How does a small protein grip a surface where oily side chains sit among charges and exposed backbone? Our target, a bacteriocin immunity protein from Lactobacillus, poses this problem across a loop and its flanking helices. Covering nonpolar groups is favorable, but polar groups that lose their water need new partners. The binder, a 94-residue miniprotein, meets the site with a sheet of strands.

Target sequence: MHELKAQLVKVKQKVADDSAAVALINHALSNLEQGVNLDKVIFDLKRDLNNYALSHNFKLPQPLTELQLKLDENPNKWRDAGLTGSMSSTKKSISNLTT

Starting binder: SNLGPGSKVTVAVQAVEGEDGKPVLNIRVSVNGVVRSKYIPVKASEIPDPEYYVRIDANGKTLDEVLDLVRDNIKKLSEKVRKRVVDVVRKLLN

Co-folded model of the target and the binder:
Amino acid sequence: MHELKAQLVKVKQKVADDSAAVALINHALSNLEQGVNLDKVIFDLKRDLNNYALSHNFKLPQPLTELQLKLDENPNKWRDAGLTGSMSSTKKSISNLTT
Amino acid sequence: SNLGPGSKVTVAVQAVEGEDGKPVLNIRVSVNGVVRSKYIPVKASEIPDPEYYVRIDANGKTLDEVLDLVRDNIKKLSEKVRKRVVDVVRKLLN
């Protein structure tokens, strides 16, 4: 969560003159601030990036394409050690608590 | 997804700068508004420039026809990279 928020702030600065790009970044930042499940924030952000491409001649500006690359390469990167999202820590999903 | 008559298909191949400053190709497909993409790492020598971009409109085409259109439009990429791009497009269109 902390790393994703920092990355979104950096990308927002790079696209500051593109109001559609700023809006999708702000939507993701707002969801993070509201405590929305991290996997859902990433899912919605990926969908919004794809929708941006569809409405902009199937092209992303470089900062948005770089963001999309980072979201796809390592989804666990956004789950810092000691930072919890909905899909963080395999200890939770391991659920040695079951049965 | 089902290709052929009536389908709306777009393919794009776009160079992007990766985290290490080295180029990566984004391969993006849309079939009837459903978008899939994949990134493959490349060397700077394997692309004509760091702002490389092609868009291929392939509405109504079969899988083989889409792949032929992709091959025709990416000839500026190295042979090794061209083969990888075509293979990725095939997988994304399945």
């Amino acid at each position: 969560m902390h790393e994703l928020k920092a990355q979104l702030v950096k990308v927002k600065q790079k696209v500051a003159d593109d109001s559609a790009a700023v809006a999708l970044i702000n939507h993701a930042l707002s969801n993070l601030e509201q405590g929305v499940n991290l996997d859902k924030v990433i899912f919605d952000l990926k969908r919004d990036l794809n929708n941006y491409a569809l409405s902009h001649n199937f092209k992303l500006p470089q900062p948005l394409t770089e963001l999309q690359l980072k979201l796809d390469e390592n989804p666990n990167k956004w789950r810092d050690a000691g930072l919890t999202g909905s899909m963080s820590s395999t200890k939770k999903s391991i659920s040695n608590l079951t049965t | 997804s089902n290709l052929g008559p009536g389908s709306k298909v777009t393919v794009a191949v776009q160079a992007v700068e990766g985290e290490d400053g080295k180029p990566v190709l984004n391969i993006r497909v849309s079939v009837n508004g459903v978008v899939r993409s994949k990134y493959i790492p490349v060397k700077a020598s394997e692309i004509p420039d760091p702002e490389y971009y092609v868009r291929i409109d392939a509405n109504g085409k079969t899988l083989d026809e889409v792949l032929d259109l992709v091959r025709d439009n990416i000839k500026k990429l190295s042979e090794k990279v061209r083969k990888r791009v075509v293979d990725v497009v095939r997988k994304l269109l399945n």

Every structure and binding outcome here is computed, not measured. Each variant makes its swaps in the binder and is compared with the best design so far.

## Variant 1: R28F

What happens when R28F puts an aromatic ring on strand 2?

Prediction: Computed binding is about the same, and the swap is not kept. Arginine hydrogen-bonds to the backbone of target F58 and rests against F58 and L60. Phenylalanine loses the bond but adds target A53 to those neighbors, perhaps an even trade.

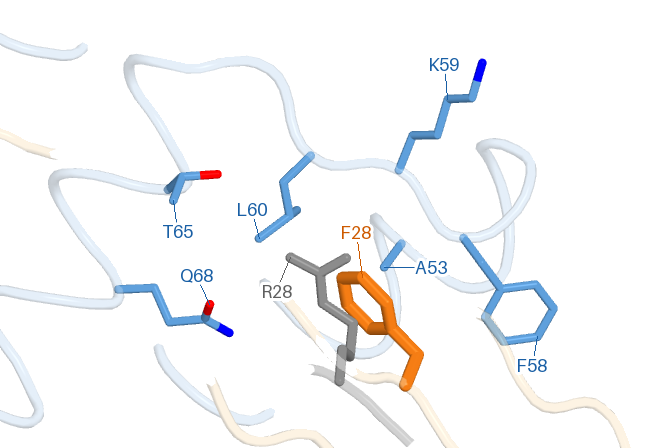
R28F near target A53, F58 and L60, with the old side chain gray, the new one orange and target residues blue. Throughout, dashed lines are the polar contacts of just the one model drawn; a bond that most other predictions lack is treated as absent in the text.

## Variant 2: E17Q and Y53G

How does E17Q on strand 1 fare alongside Y53G on strand 4?

Prediction: Computed binding goes down, so the start stands. E17Q removes a negative charge near target E66, while Y53G deletes a side chain that meets target K59 and the backbone of N57. That loss may outweigh any relief, but the model cannot place this binder reliably.

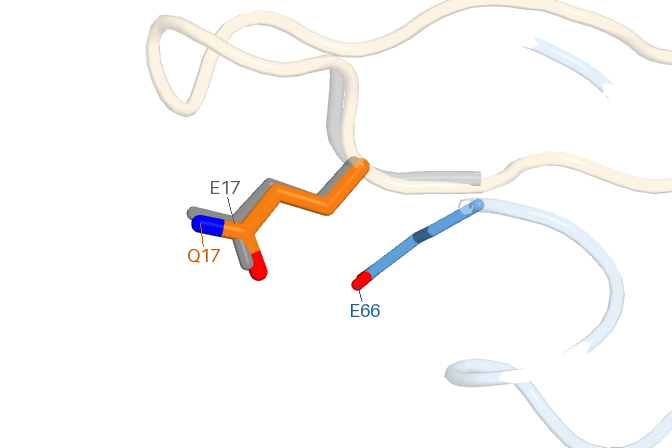
E17Q beside target E66, with the variant laid onto the earlier pose.

## Variant 3: R28Y and R55W

Can two arginines become aromatics, through R28Y and R55W?

Prediction: The model finds this variant far less likely to bind, and it is dropped. Binder R28 and, on strand 4, R55 hydrogen-bond to the target loop's backbone at F58 and N57. Bulky rings may fail to replace those bonds, though the new arrangement is uncertain.

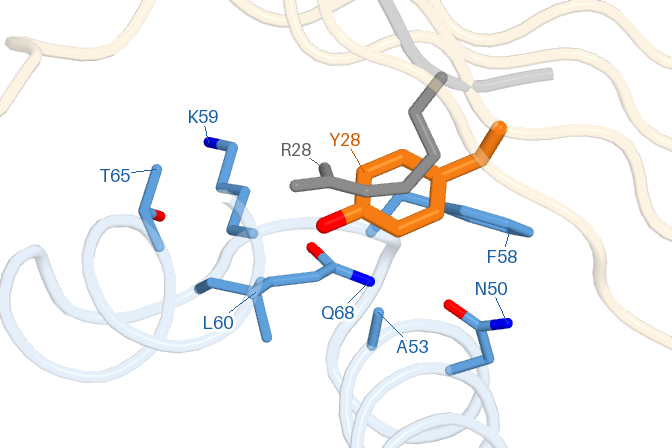
R28Y near target A53, F58 and L60.

## Variant 4: N26E and V35S

What about N26E on strand 2 with V35S on strand 3?

Prediction: Computed binding falls sharply, and neither swap stays. Binder V35 lies against target N50, L54 and F58, whereas binder N26 only grazes target T65 and Q68. Serine offers less nonpolar surface and glutamate adds charge; without a dependable pose, either could be responsible.

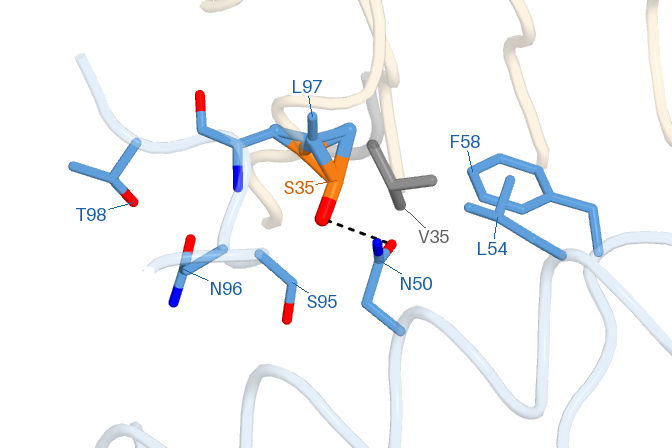
V35S with target N50, L54 and F58.

## Variant 5: G18L and R28F

Suppose R28F comes with G18L on strand 1?

Prediction: Computed binding goes up greatly, making this the best design so far. Glycine hardly reaches target L69, but leucine settles against both E66 and L69. Binder F28 again meets target A53, F58 and L60. The pose shifts, and binder E19 gains a salt bridge to target K14. Since R28F alone changed little, G18L appears decisive in this pairing, plausibly by covering more of the helix.

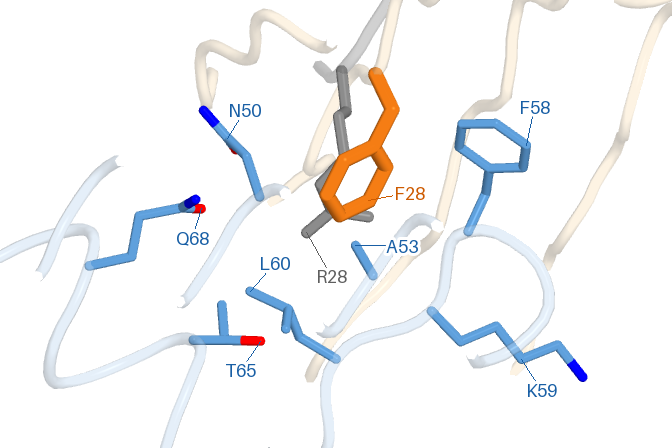
R28F among target A53, F58 and L60.

## Variant 6: E19H and F28I

Where do E19H, in a loop, and F28I take the design?

Prediction: Binding becomes far less likely by the model, so both are discarded. Histidine hydrogen-bonds to target E66 and avoids glutamate's repulsion there, but forfeits the bridge to K14. Isoleucine retains target F58 while losing A53 and L60. Either loss could matter.

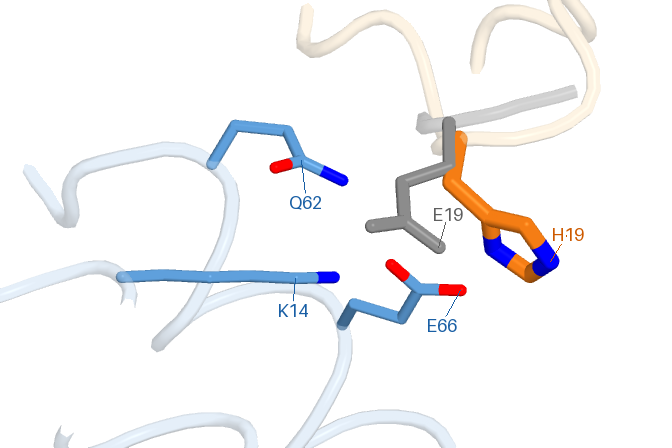
E19H with target K14, Q62 and E66.

## Variant 7: E17L and Y53R

What follows from combining E17L with Y53R?

Prediction: Computed binding is improved, and both swaps carry forward. Binder position 17 still only brushes target Q62, and arginine, like tyrosine, lies along target K59 and bonds to the N57 backbone. Target L60 gains contact with binder Q14 and loses it with binder F28. These small differences do not clearly explain the gain.

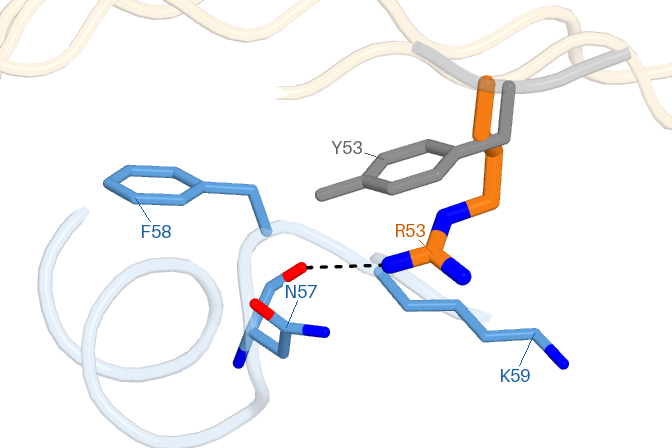
Y53R beside target N57, F58 and K59.

## Variant 8: Q14E and S30A

Do Q14E on strand 1 and S30A on strand 2 make a difference?

Prediction: Modelled binding is greatly reduced, and the pair is dropped. Binder Q14 fits against target K59 and L60 and hydrogen-bonds to the L60 backbone. Glutamate, lacking the amide's hydrogen-bond donor, scarcely touches that loop. Alanine preserves serine's contact with target F58, so suspicion falls on Q14E, though it is not tested alone.

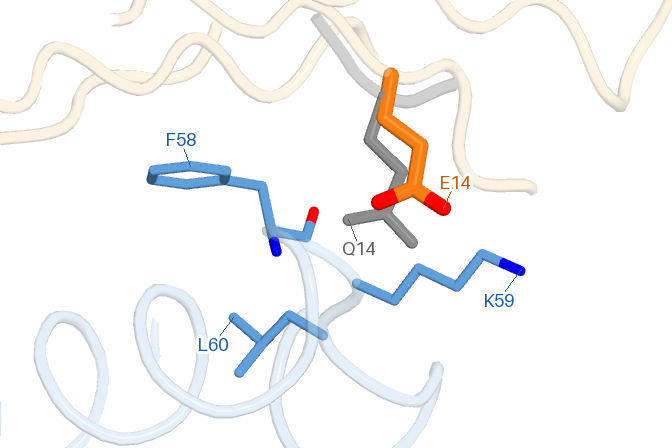
Q14E near target F58, K59 and L60.

## Variant 9: L17F and R53Q

How do L17F and R53Q compare with the residues they replace?

Prediction: This variant is less likely to bind, by the model, and is set aside. Phenylalanine remains at the fringe of target Q62, and glutamine keeps arginine's contacts with target N57 and K59. Binder Q14 loses its packing against target L60, but the cause of the decline is unclear.

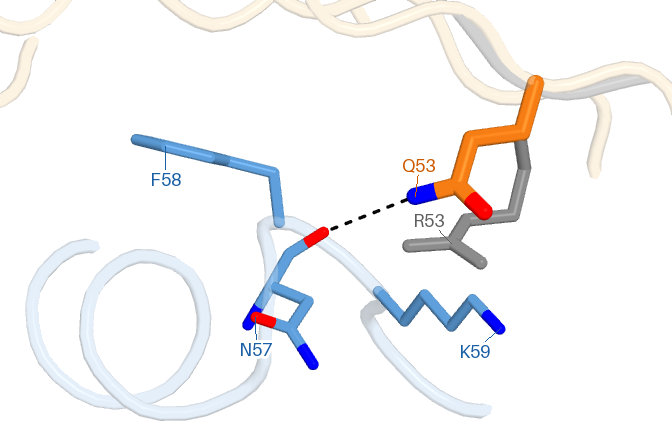
R53Q near target N57 and K59, with the old binder laid onto the new pose.

## Variant 10: A12R and S37L

What if A12R on strand 1 joins S37L on strand 3?

Prediction: Computed binding drops steeply, and neither is retained. Binder A12 sits against target F58, and binder S37 hydrogen-bonds to target N50 and Q68. Arginine may crowd the ring, and leucine's side chain cannot form those bonds, but no trustworthy pose is available to check.

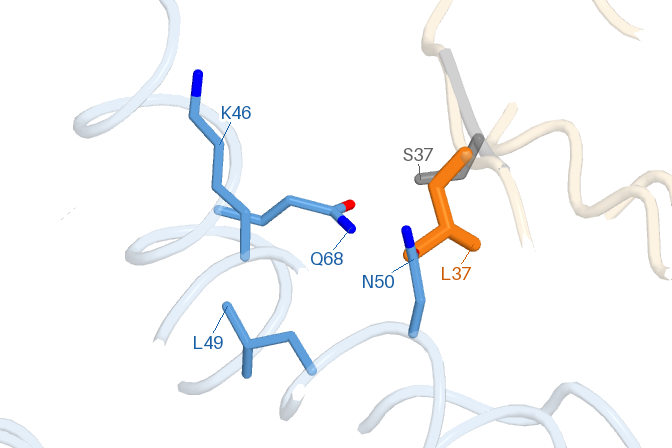
S37L near target N50 and Q68, with the variant laid onto the earlier pose.

## Variant 11: Q14W

What does a large ring do in Q14W?

Prediction: The model makes binding far less likely, so glutamine stays. Tryptophan abandons target K59 and L60 for A53 and F58, moving the backbone hydrogen bond from L60 to F58. The whole binder shifts, suggesting that the ring is accommodated at the expense of the overall fit.

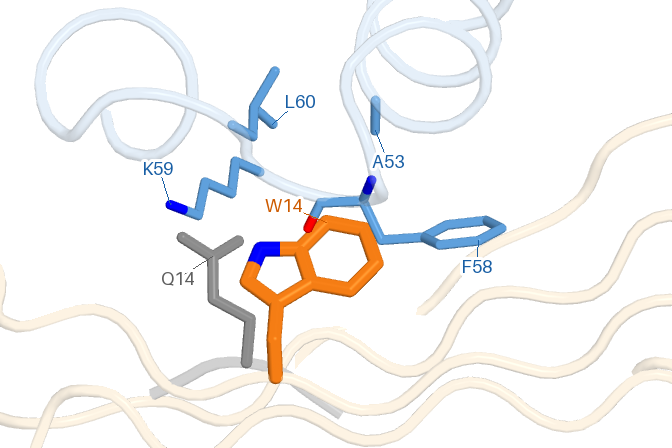
Q14W with target A53, F58, K59 and L60.

## Variant 12: V16F

And a ring farther along strand 1, with V16F?

Prediction: Computed binding goes far down, and valine remains. Valine touches target Q62 and T65, while phenylalanine holds only T65. Binder Q14 also loses its hydrogen bond and packing with target L60, so the extra bulk may disturb its neighbor.

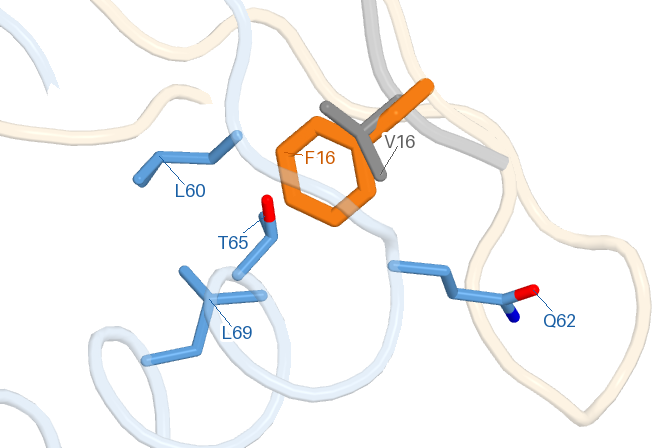
V16F near target L60, Q62 and T65.

## Variant 13: V16H and Y39W

How does V16H do together with Y39W on strand 3?

Prediction: Modelled binding is much reduced, and both are left behind. Histidine keeps target Q62 and T65, and tryptophan adds target E73 to tyrosine's L69 and D72. Target L60 packs against binder F28 instead of Q14. The contacts offer little explanation for so large a fall.

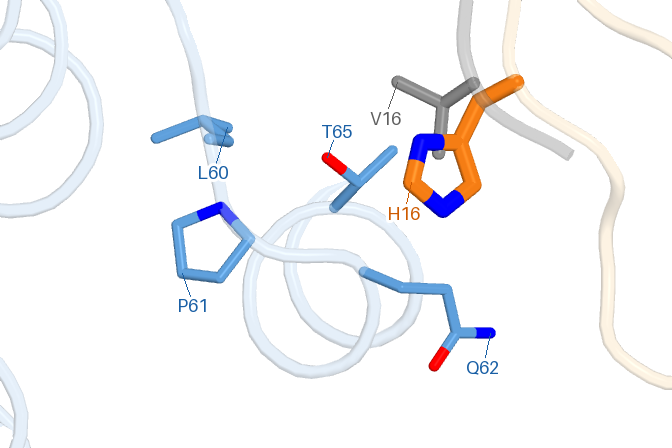
V16H beside target Q62 and T65.

## Variant 14: R55P

What comes of placing proline in strand 4 with R55P?

Prediction: Computed binding falls a long way, so arginine stays. Its hydrogen bond to target N57 disappears, and proline finds no lasting partner. Proline also lacks a backbone NH and may unsettle the strand.

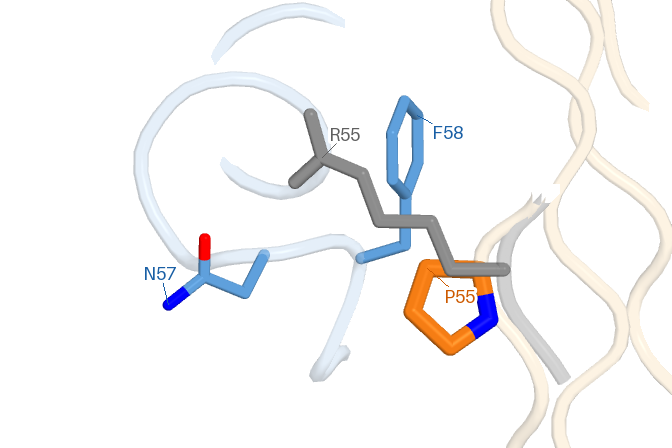
R55P with target N57 and F58.

## Variant 15: R53E

What does reversing a charge with R53E bring?

Prediction: By the model, the variant is much less likely to bind, and it is not kept. Glutamate forms a salt bridge with target K59, yet binder positions 53 and 55 both lose their hydrogen bonds to target N57. Those bonds seem to be worth more than the new charge pair.

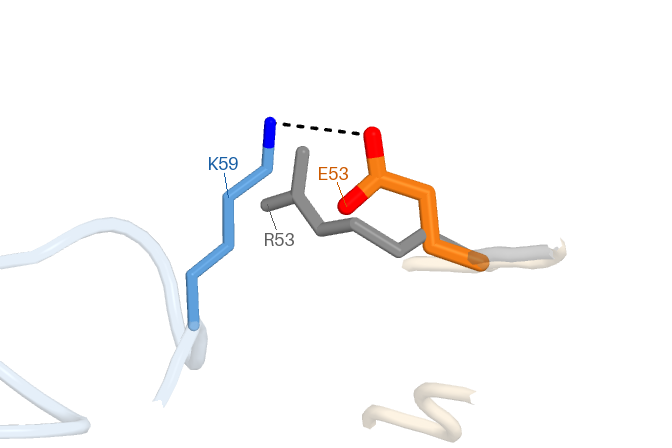
R53E beside target K59, with the old binder laid onto the new pose.

## Variant 16: A12L and L18F

How does strand 1 respond to more nonpolar bulk, from A12L and L18F?

Prediction: Computed binding is sharply reduced, and both swaps are rejected. Binder A12 contacts target F58, and binder L18 contacts target E66 and L69. Larger residues may overfill either spot, although the resulting pose is too uncertain to say.

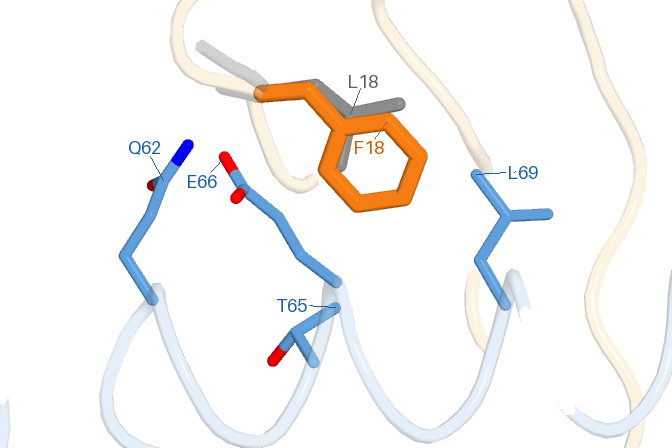
L18F near target E66 and L69.

## Variant 17: Y39I

What happens when Y39I trades a ring for a branched chain?

Prediction: Computed binding goes up, and this becomes the best design so far. Tyrosine leans on target L69 and D72, whereas isoleucine meets Q68 and L69. A compact nonpolar residue that favors strands may fit this part of the helix more neatly.

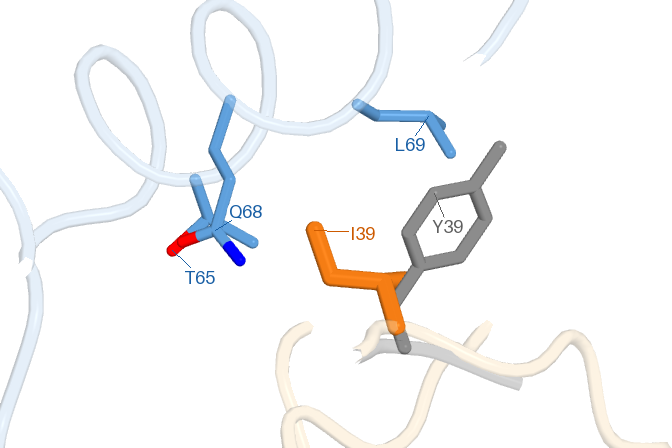
Y39I near target Q68 and L69, with the old binder laid onto the new pose.

## Variant 18: V35I and R90K

What is the effect of V35I with R90K, in the binder's second helix?

Prediction: Modelled binding is essentially unchanged, so neither is adopted. Isoleucine keeps target N50, L54 and F58 and adds N51, while a hydrogen bond from the binder's backbone to N50 is lost. Binder position 90 has no persistent target contact either way.

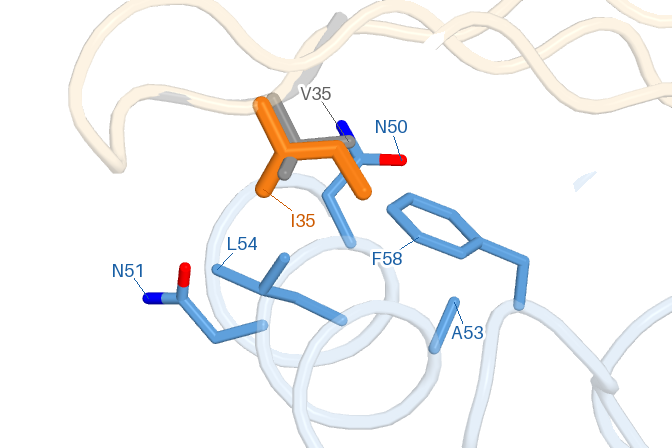
V35I among target N50, N51, L54 and F58.

## What does this target want?

The best design overall carries E17L, G18L, R28F, Y39I and Y53R. The model is confident in its interface and finds it far more likely to bind than the start.

Final binder: SNLGPGSKVTVAVQAVLLEDGKPVLNIFVSVNGVVRSKIIPVKASEIPDPEYRVRIDANGKTLDEVLDLVRDNIKKLSEKVRKRVVDVVRKLLN

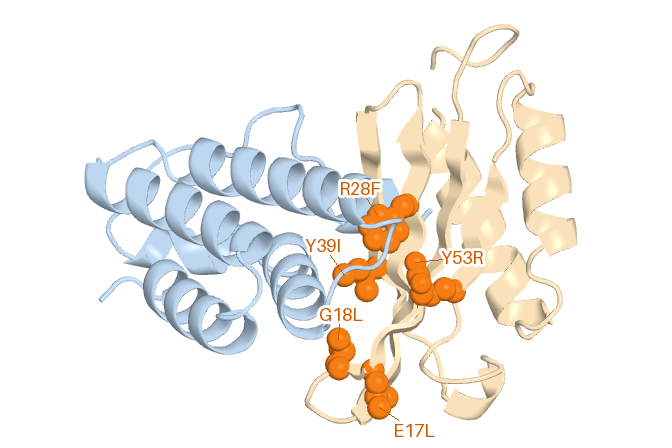
The final complex, with the target pale blue, the binder pale orange and side chains that differ from the start as orange spheres.

The predictions favor surrounding target F58 with binder T10, A12, F28, S30 and V35, mostly compact side chains. Arginine at 28 does about as well in the starting design, and isoleucine appears tolerated at 35. The target loop also calls for hydrogen-bond partners: binder Q14 for the backbone of target L60, and binder R53 and R55 for target N57.

Along the target helix from Q62 to L69, the model prefers moderate aliphatic residues, namely binder V16, L18 and I39. Polar contacts complete the interface, with binder E19 pairing with target K14, binder N26 with target Q68, and binder S37 with target N50 and Q68.

Single swaps predict that the binder should avoid tryptophan at 14, phenylalanine at 16, glutamate at 53 and proline at 55. Paired swaps warn, less conclusively, against enlarging A12, making Q14 acidic or making V35 polar. Above all, the predictions favor adding nonpolar contact along the helix while preserving the hydrogen bonds to target N57 and L60.